Engineer: The target is a TriTu family immunity protein from Capnocytophaga.

Target sequence: MNTLSMIDVEPFIKEVLEKKIPEENIRSFGEHNQGIVVDFETETHLKRFTVWRDYLRCDYEALCIATDELSVYESEEFDNVEQLIGIFDRFYHNVSPSS

Starting antibody Fv: VH: QVQLKESGPGLVAPSQSLSITCTVSGFSLTDNAVHWVRQPPGKGLEWLGIITRRGNTDYDSALMSRLSISKDNSKSQVFLKMNSLQSTDTAMYYCASKDYFSFHGLDYWGQGTLVTVSA VL: DVLMTQTPLSLPVSLGDQASISCRSSQIPVNKIDELAFEWYLQKPGQSPKLLIYKVSNRFSGVPDRFSGSGSGTDFTLKISGVEAEDLGVYYCFQKIGGTGTFGGGTQLEIK

Predicted structure:
């Protein structure tokens, strides 16, 4: 997948991510020239997930509500939509990679 | 339209207690943490402590035995109390906060309130 | 306790000069997250502090692109390309790791 094909699938990606987050937990869900940004809250964290159109990359970060300190800050490339969705699922559910 | 405003006693005698109120508007204390920072006249900024949106507190280690931070979410007020005041506690006292749902630093600051500790 | 050492304490410049301000933390970051807990603030005369840079290098909204932050580990730098009169004041670095925050001692940017 390249940046041109990313533009074609972006509405689908937005729809999939939006359905994975309870509506009451979404603080903002936006589009911009560079891709998609969703800000949402869990019981323990404030979270931001960004999909960059130009780089086939997602950035994601989390702030611990109890400490008001950054607890996650990651950047990952993806080759296809399935990989991107998998990255989001791990981030949303606080799933650590198997060790 | 986010605003923070400190209100304090102005002049306080040594060994007494300091109480300062930070009144916030334009956001909710259930969504945002508030920090306290002071600045002695002609000197640098000193971080004092934080109260998080859930009410958890942390304090500067050198001052923690004398500091207490609390809040009333329904009144949009955060309170700083400092015991056993000395002349070295004379400073401008600020409250500051992050923007709504922010991964930034301290975006909003009050104007500060001067507290003078003098016999 | 964490100590944040800023240099220089005073930085006289001519308008249009490049300025460089350094900040060193006494705490070695254990991971990238701790390293990113680094910010720069400007306090203009008679005003409250204002956020300039967060997460080491990100300019806050409305901050001109002549301001840039960089650094890693314990060493961080703020650069100002082409200093303007509105940039005068005292610059502070700030770090909050593990529950406590610490400001640097400040650097006064002033006109020669």
């Amino acid at each position: 997948m390249n940046t041109l094909s990313m533009i074609d699938v972006e509405p689908f990606i937005k729809e999939v991510l939006e359905k994975k987050i309870p509506e009451e937990n979404i603080r903002s869900f936006g589009e911009h020239n560079q891709g998609i940004v969703v800000d949402f809250e869990t019981e323990t964290h404030l979270k931001r997930f960004t999909v960059w159109r130009d780089y086939l990359r997602c950035d994601y970060e989390a702030l611990c509500i109890a400490t008001d300190e950054l607890s996650v800050y990651e950047s990952e490339e993806f080759d296809n939509v399935e990989q991107l969705i998998g990255i989001f699922d791990r981030f949303y559910h606080n799933v650590s990679p198997s060790s | 339209q986010v605003q923070l405003k400190e209100s304090g006693p102005g002049l306080v005698a040594p060994s007494q207690s300091l109480s300062i109120t930070c009144t916030v508007s334009g956001f909710s204390l259930t969504d945002n943490a508030v920090h306290w920072v002071r600045q002695p006249p002609g000197k640098g900024l000193e971080w004092l402590g934080i109260i998080t949106r859930r009410g958890n507190t942390d304090y500067d280690s050198a001052l923690m035995s004398r500091l207490s931070i609390s809040k009333d979410n329904s009144k949009s007020q955060v309170f700083l109390k400092m015991n056993s005041l000395q002349s070295t506690d004379t400073a401008m006292y600020y409250c500051a906060s992050k923007d709504y749902f922010s991964f930034h630093g301290l975006d909003y600051w009050g104007q500060g309130t001067l507290v003078t500790v003098s016999a | 306790d964490v100590l944040m050492t800023q240099t220089p304490l005073s930085l006289p410049v001519s308008l249009g000069d490049q300025a460089s301000i350094s900040c060193r933390s006494s705490q070695i970051p254990v991971n990238k997250i701790d390293e990113l807990a680094f910010e720069w603030y400007l306090q203009k005369p008679g005003q409250s502090p204002k956020l300039l840079i967060y997460k080491v290098s990100n300019r806050f909204s409305g901050v001109p692109d002549r301001f840039s932050g960089s650094g890693s580990g314990t060493d961080f730098t703020l650069k100002i390309s082409g200093v303007e009169a509105e940039d005068l004041g005292v610059y502070y670095c700030f770090q909050k790791i593990g529950g406590t925050g610490t400001f640097g001692g400040g650097t006064q940017l002033e006109i020669k």

Analyst: Every structure and binding outcome here is a prediction from modeled complexes, not a measurement.

Engineer: Numbering each chain sequentially, what about heavy-chain I50L + Y100P + F101D with light-chain L36K?

Analyst: On the target, Ile50 touches Asp68, Tyr100 hydrogen-bonds to Arg27, Phe101 lies against Arg27, Asp39, Phe40, Leu46 and Lys47, and Leu36 meets Leu70 and Tyr73. This mutant is predicted to impair binding severely. No reliable pose emerges, perhaps because two rings vanish and charges replace nonpolar contacts.

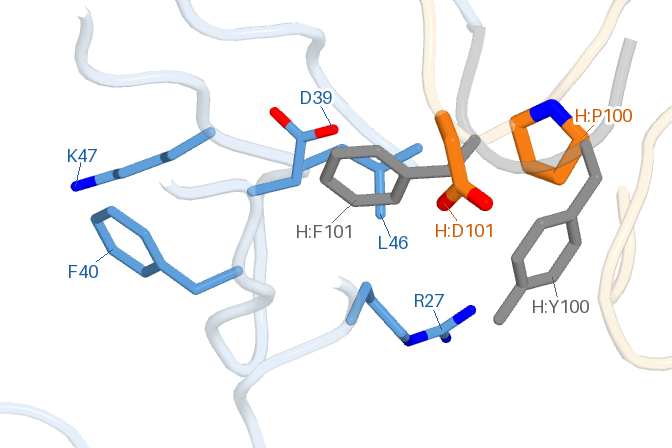
Heavy-chain F101D + Y100P overlaid near target Arg27, Leu46 and Lys47, with old side chains gray, new ones orange and target residues blue. The close-ups each come from a single predicted structure, whose polar contacts are dashed; the discussion ignores those that don't recur across predictions.

Engineer: And heavy-chain F103V?

Analyst: Phe103 covers target Leu46, Lys47, Arg48, Glu61, Ala62 and Leu63. The substitution is expected to hurt badly, leaving placement uncertain. Valine is probably too short to span these strand residues.

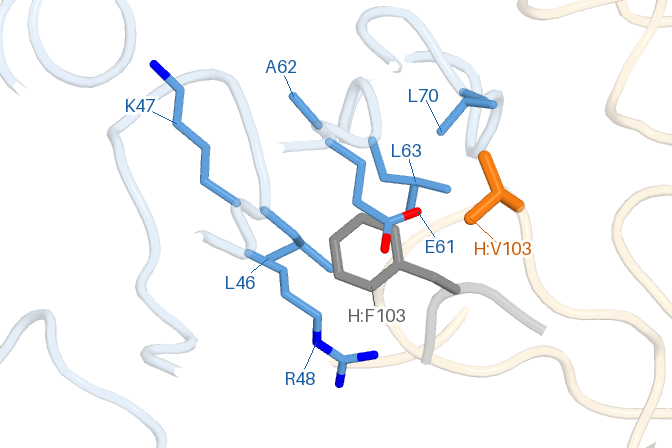
Heavy-chain F103V overlaid near target Leu46, Arg48 and Leu63.

Engineer: Heavy-chain I50N + N56D + F101L with light-chain G98A?

Analyst: Ile50 and Phe101 pack as before, Asn56 hydrogen-bonds to target Ala66's backbone, and Gly98's backbone bonds to target Glu69. Together they are predicted to impair binding greatly, with no dependable pose. Losing the ring may matter, but no substitution is isolated.

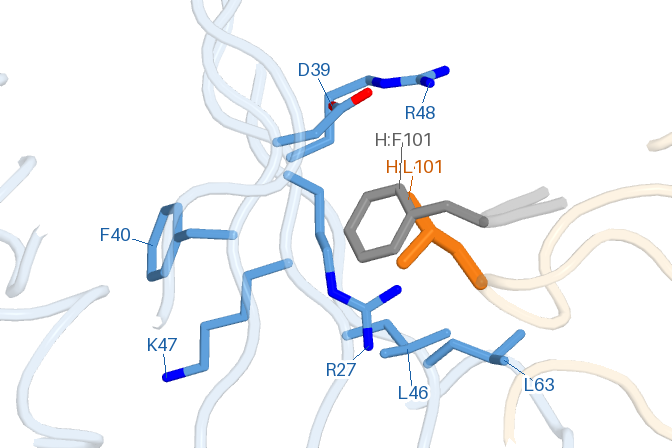
Heavy-chain F101L overlaid near target Arg27, Phe40 and Leu46.

Engineer: What does heavy-chain T52I do?

Analyst: Thr52 rests on target Thr67. Isoleucine is expected to hurt sharply. The complex is poorly defined, possibly because extra bulk crowds that target loop.

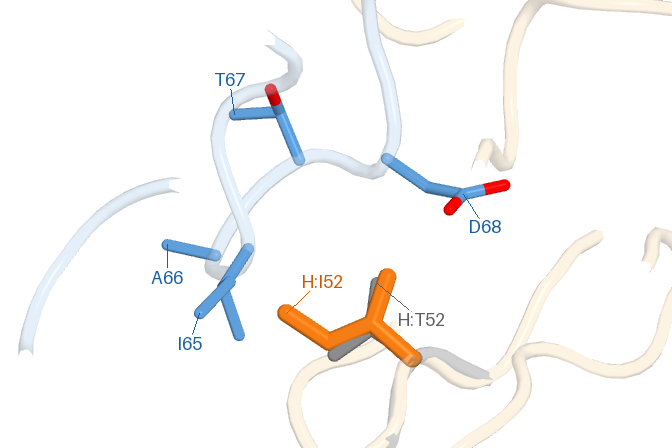
Heavy-chain T52I overlaid near target Ala66 and Thr67.

Engineer: Heavy-chain N56T?

Analyst: This replaces the asparagine bonded to target Ala66's backbone. Predicted binding hardly changes. Threonine keeps the bond, apparently serving equally well, though heavy-chain Thr52 loses contact with target Thr67.

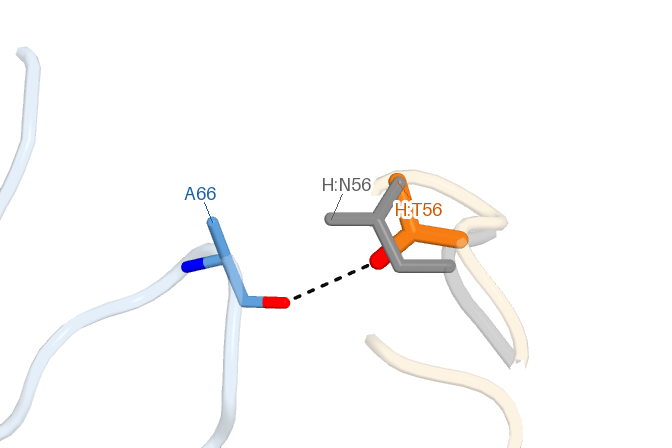
Heavy-chain N56T beside target Ala66.

Engineer: How about light-chain G98N?

Analyst: Gly98 hydrogen-bonds to target Glu69. The expected effect is neutral. The bond survives, presumably because it uses the binder's backbone.

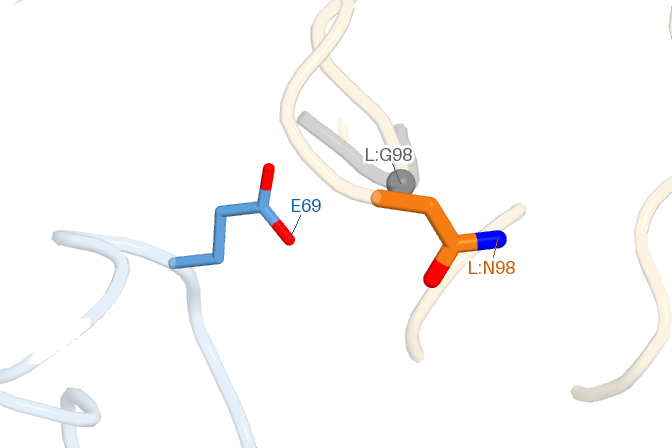
Light-chain G98N beside target Glu69.

Engineer: Heavy-chain F103Y?

Analyst: That alters the ring lying across target Leu46, Leu63 and their neighbors. It is predicted to impair binding drastically, and no convincing pose remains. The added hydroxyl may find neither room nor a partner.

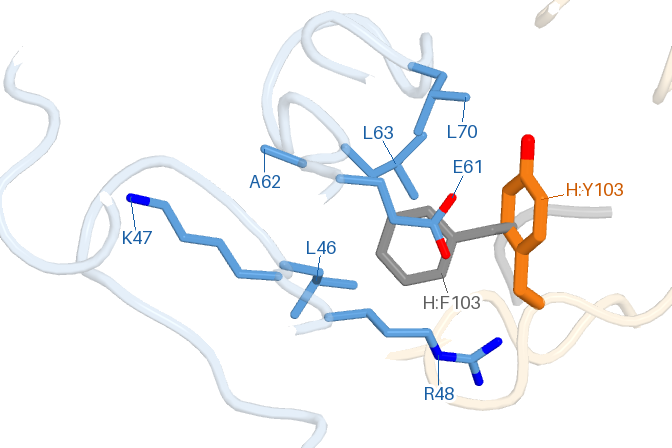
Heavy-chain F103Y near target Leu46, Glu61 and Leu63.

Engineer: Heavy-chain R53E + F101I with light-chain I33M + G98N?

Analyst: Arg53 salt-bridges target Glu41, touches target Ile65 and sits near target Arg27. Ile33 packs along target Leu70 to Tyr73, while Phe101 and Gly98 keep their starting contacts. The combination is expected to hurt greatly. Without a trustworthy pose, I can only suspect the missing ring and repulsion from Glu41.

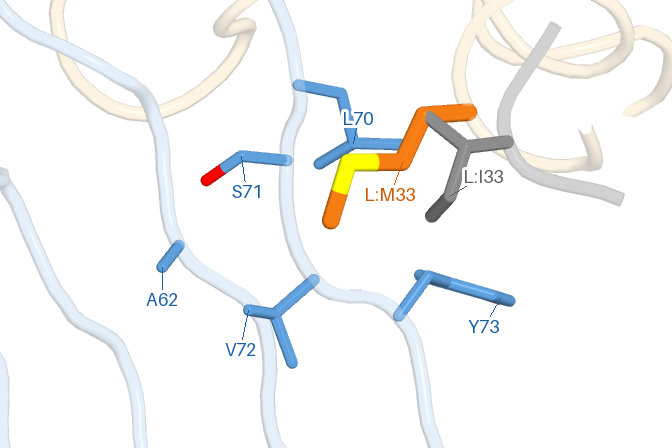
Light-chain I33M overlaid near target Leu70 to Tyr73.

Engineer: Heavy-chain H35R + K98F + F101V with light-chain I97N?

Analyst: His35 grazes target Asp68, Lys98 salt-bridges it and bonds to its backbone, Phe101 covers the patch around target Phe40, and Ile97 skims target Glu69. Binding is predicted to be heavily impaired. Docking is unresolved, plausibly because both a charge pair and that ring disappear.

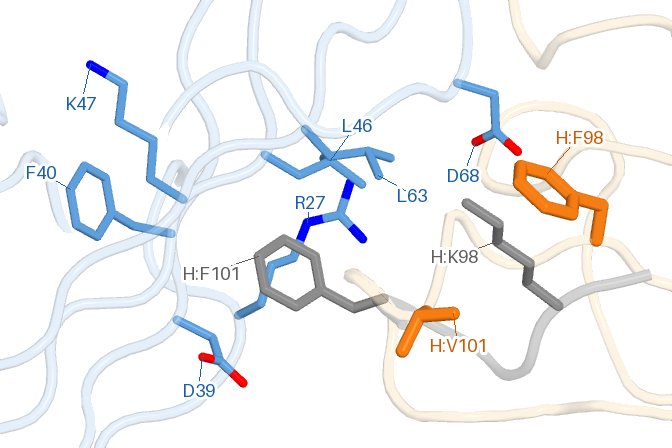
Heavy-chain F101V + K98F overlaid near target Phe40, Leu46 and Asp68.

Engineer: Light-chain I33V + K96R?

Analyst: Ile33 lines target Leu70 to Tyr73, and Lys96 salt-bridges target Glu69 and bonds to target Thr67's backbone. The pair is predicted to improve binding and becomes the running best. Both keep their contacts, and arginine also packs against Glu69, although heavy-chain Ile50 loosens from target Asp68. Arginine's broad charged group may fit better, but either substitution could be responsible.

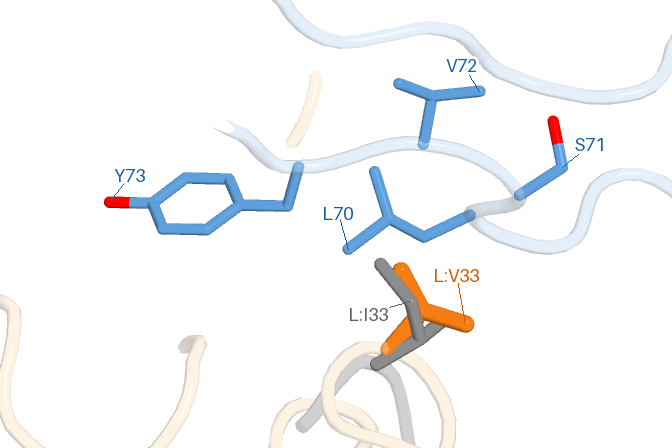
Light-chain I33V beside target Leu70 to Tyr73.

Engineer: From there, heavy-chain R53M with light-chain G98Y?

Analyst: Arg53 contacts target Glu41 and Ile65, and Gly98 bonds to target Glu69. Expected binding stays level, so neither is kept. Methionine gives up the salt bridge but still touches Ile65, and tyrosine retains the backbone bond, suggesting that bridge is dispensable.

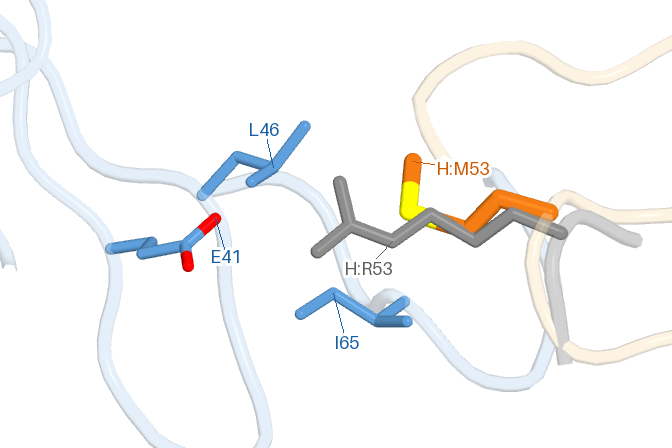
Heavy-chain R53M near target Glu41, Leu46 and Ile65.

Engineer: Heavy-chain I50K + T52I?

Analyst: Ile50 now only brushes target Thr67 and Asp68, while Thr52 rests on target Ala66 and Thr67. These are expected to hurt. Lysine salt-bridges target Glu69 and isoleucine meets Asp68, but heavy-chain Ala33 loses Asp68 and heavy-chain Asn56 loses its Ala66 bond. Contacts also shift around heavy-chain Phe101 and Phe103, so the added bulk may disturb the fit.

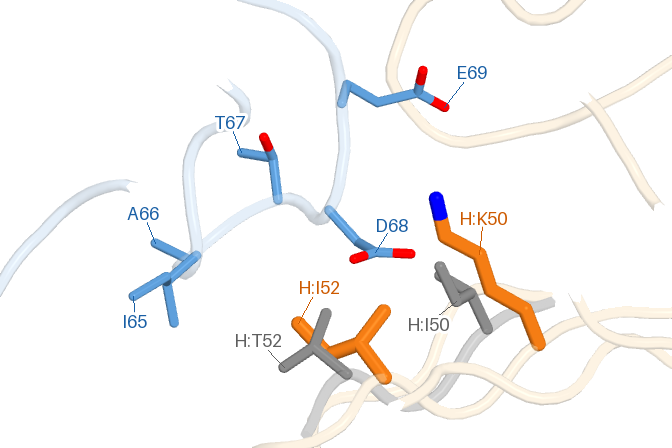
Heavy-chain T52I + I50K near target Ile65 to Glu69.

Engineer: Heavy-chain N56D by itself?

Analyst: Asn56 still bonds to target Ala66's backbone. Aspartate is predicted to improve binding and joins the running best. It packs on Ala66 without that bond, so the contacts don't explain the gain.

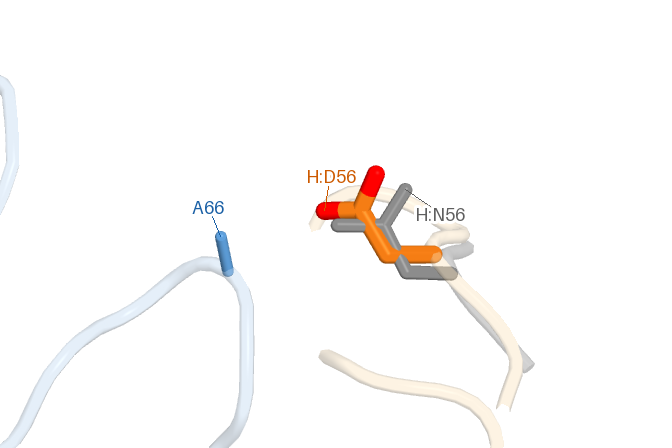
Heavy-chain N56D beside target Ala66.

Engineer: Heavy-chain I50L + T52S + T57K + D107N?

Analyst: Ile50 and Thr52 border the target's Ala66 to Asp68 stretch, while Thr57 and Asp107 make no lasting contact. The set is expected to help, and all four carry forward. Leucine contacts remain faint, serine touches Ala66, and heavy-chain His35 gains a hydrogen bond to Asp68. Light-chain Lys55 loses target Leu70, and light-chain Gly98 its bond to target Glu69. The smaller serine might let the loop settle, though credit cannot be divided.

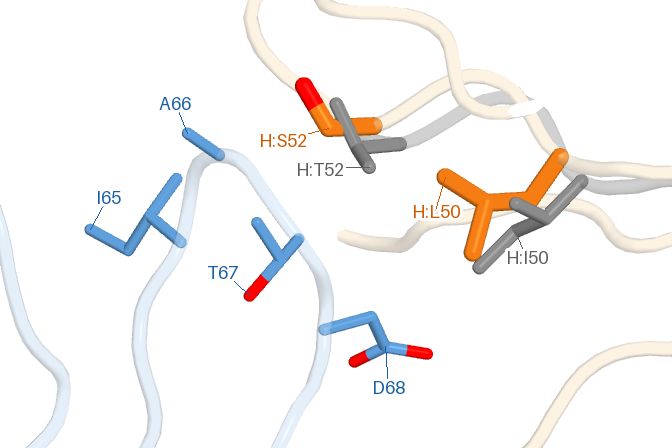
Heavy-chain T52S + I50L near target Ile65 to Asp68.

Engineer: Heavy-chain S52A + D56N with light-chain V33I + G98Q?

Analyst: Ser52 and Asp56 touch target Ala66, Val33 lines target Leu70 to Val72, and Gly98 grazes target Glu69. This mutant is predicted to impair binding. Those contacts persist, isoleucine reaches target Tyr73, and light-chain Arg96 bonds to target Asp68's backbone, but heavy-chain Asp58 approaches the like-charged Glu69. That repulsion, or undoing N56D, may contribute.

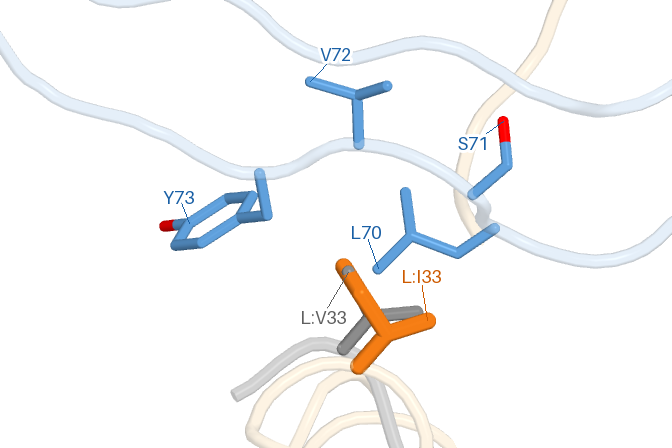
Light-chain V33I beside target Leu70 to Tyr73.

Engineer: Heavy-chain A33D with light-chain G99N?

Analyst: Ala33 sits against target Asp68, and Gly99's backbone bonds to target Glu69. Expect this to hurt considerably: the modeled antibody docks differently, and neither new residue holds a contact. Aspartate probably repels Asp68, and asparagine may strain a turn suited to glycine.

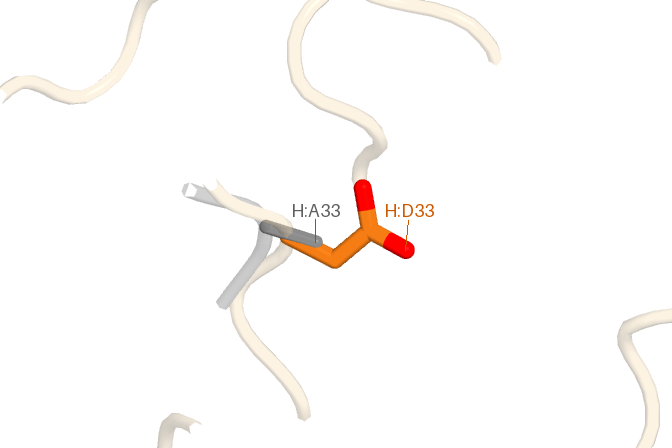
Heavy-chain A33D, with the earlier binder overlaid on the mutant's pose and no target residue near enough to draw.

Engineer: Which design is best overall?

Analyst: It carries heavy-chain I50L + T52S + N56D + T57K + D107N and light-chain I33V + K96R. It is predicted to improve binding greatly over the start, with a confidently modeled interface.

Final sequences: VH: QVQLKESGPGLVAPSQSLSITCTVSGFSLTDNAVHWVRQPPGKGLEWLGLISRRGDKDYDSALMSRLSISKDNSKSQVFLKMNSLQSTDTAMYYCASKDYFSFHGLNYWGQGTLVTVSA VL: DVLMTQTPLSLPVSLGDQASISCRSSQIPVNKVDELAFEWYLQKPGQSPKLLIYKVSNRFSGVPDRFSGSGSGTDFTLKISGVEAEDLGVYYCFQRIGGTGTFGGGTQLEIK

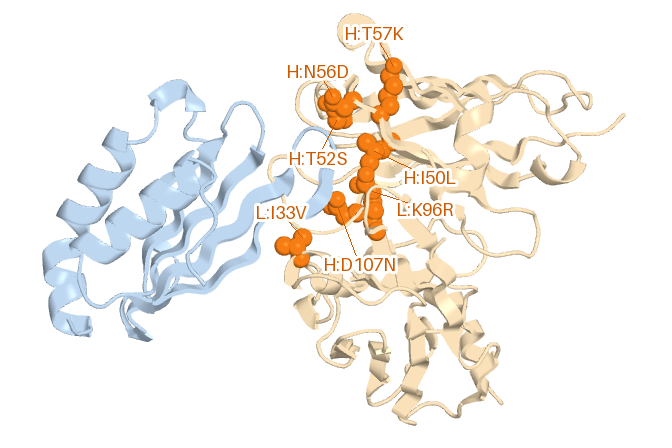
The final complex, with target pale blue, binder pale orange and side chains differing from the start as orange spheres.

Engineer: What does this target want from a binder?

Analyst: The predictions favor phenylalanine at heavy-chain 103 and 101, spread across the target's strands around Leu46. The case for 103 is direct, whereas 101 only changes alongside other positions. Nearby, heavy-chain Tyr100 hydrogen-bonds to target Arg27 and Glu41.

They also favor positive or hydrogen-bonding partners for the target's acids: heavy-chain Lys98 and His35 for Asp68, light-chain Arg96 and the Gly99 backbone for Glu69, and light-chain Lys55 for Glu61. Nonpolar light-chain Val33 and Leu36 cover target Leu70 to Tyr73. Beside target Ala66, a small residue suits heavy-chain 52 and aspartate suits heavy-chain 56. Heavy-chain 53 and light-chain 98 appear more forgiving.

The models argue against shrinking or hydroxylating heavy-chain Phe103, against isoleucine at heavy-chain 52 and, less certainly, against placing acids next to target Asp68 or Glu69.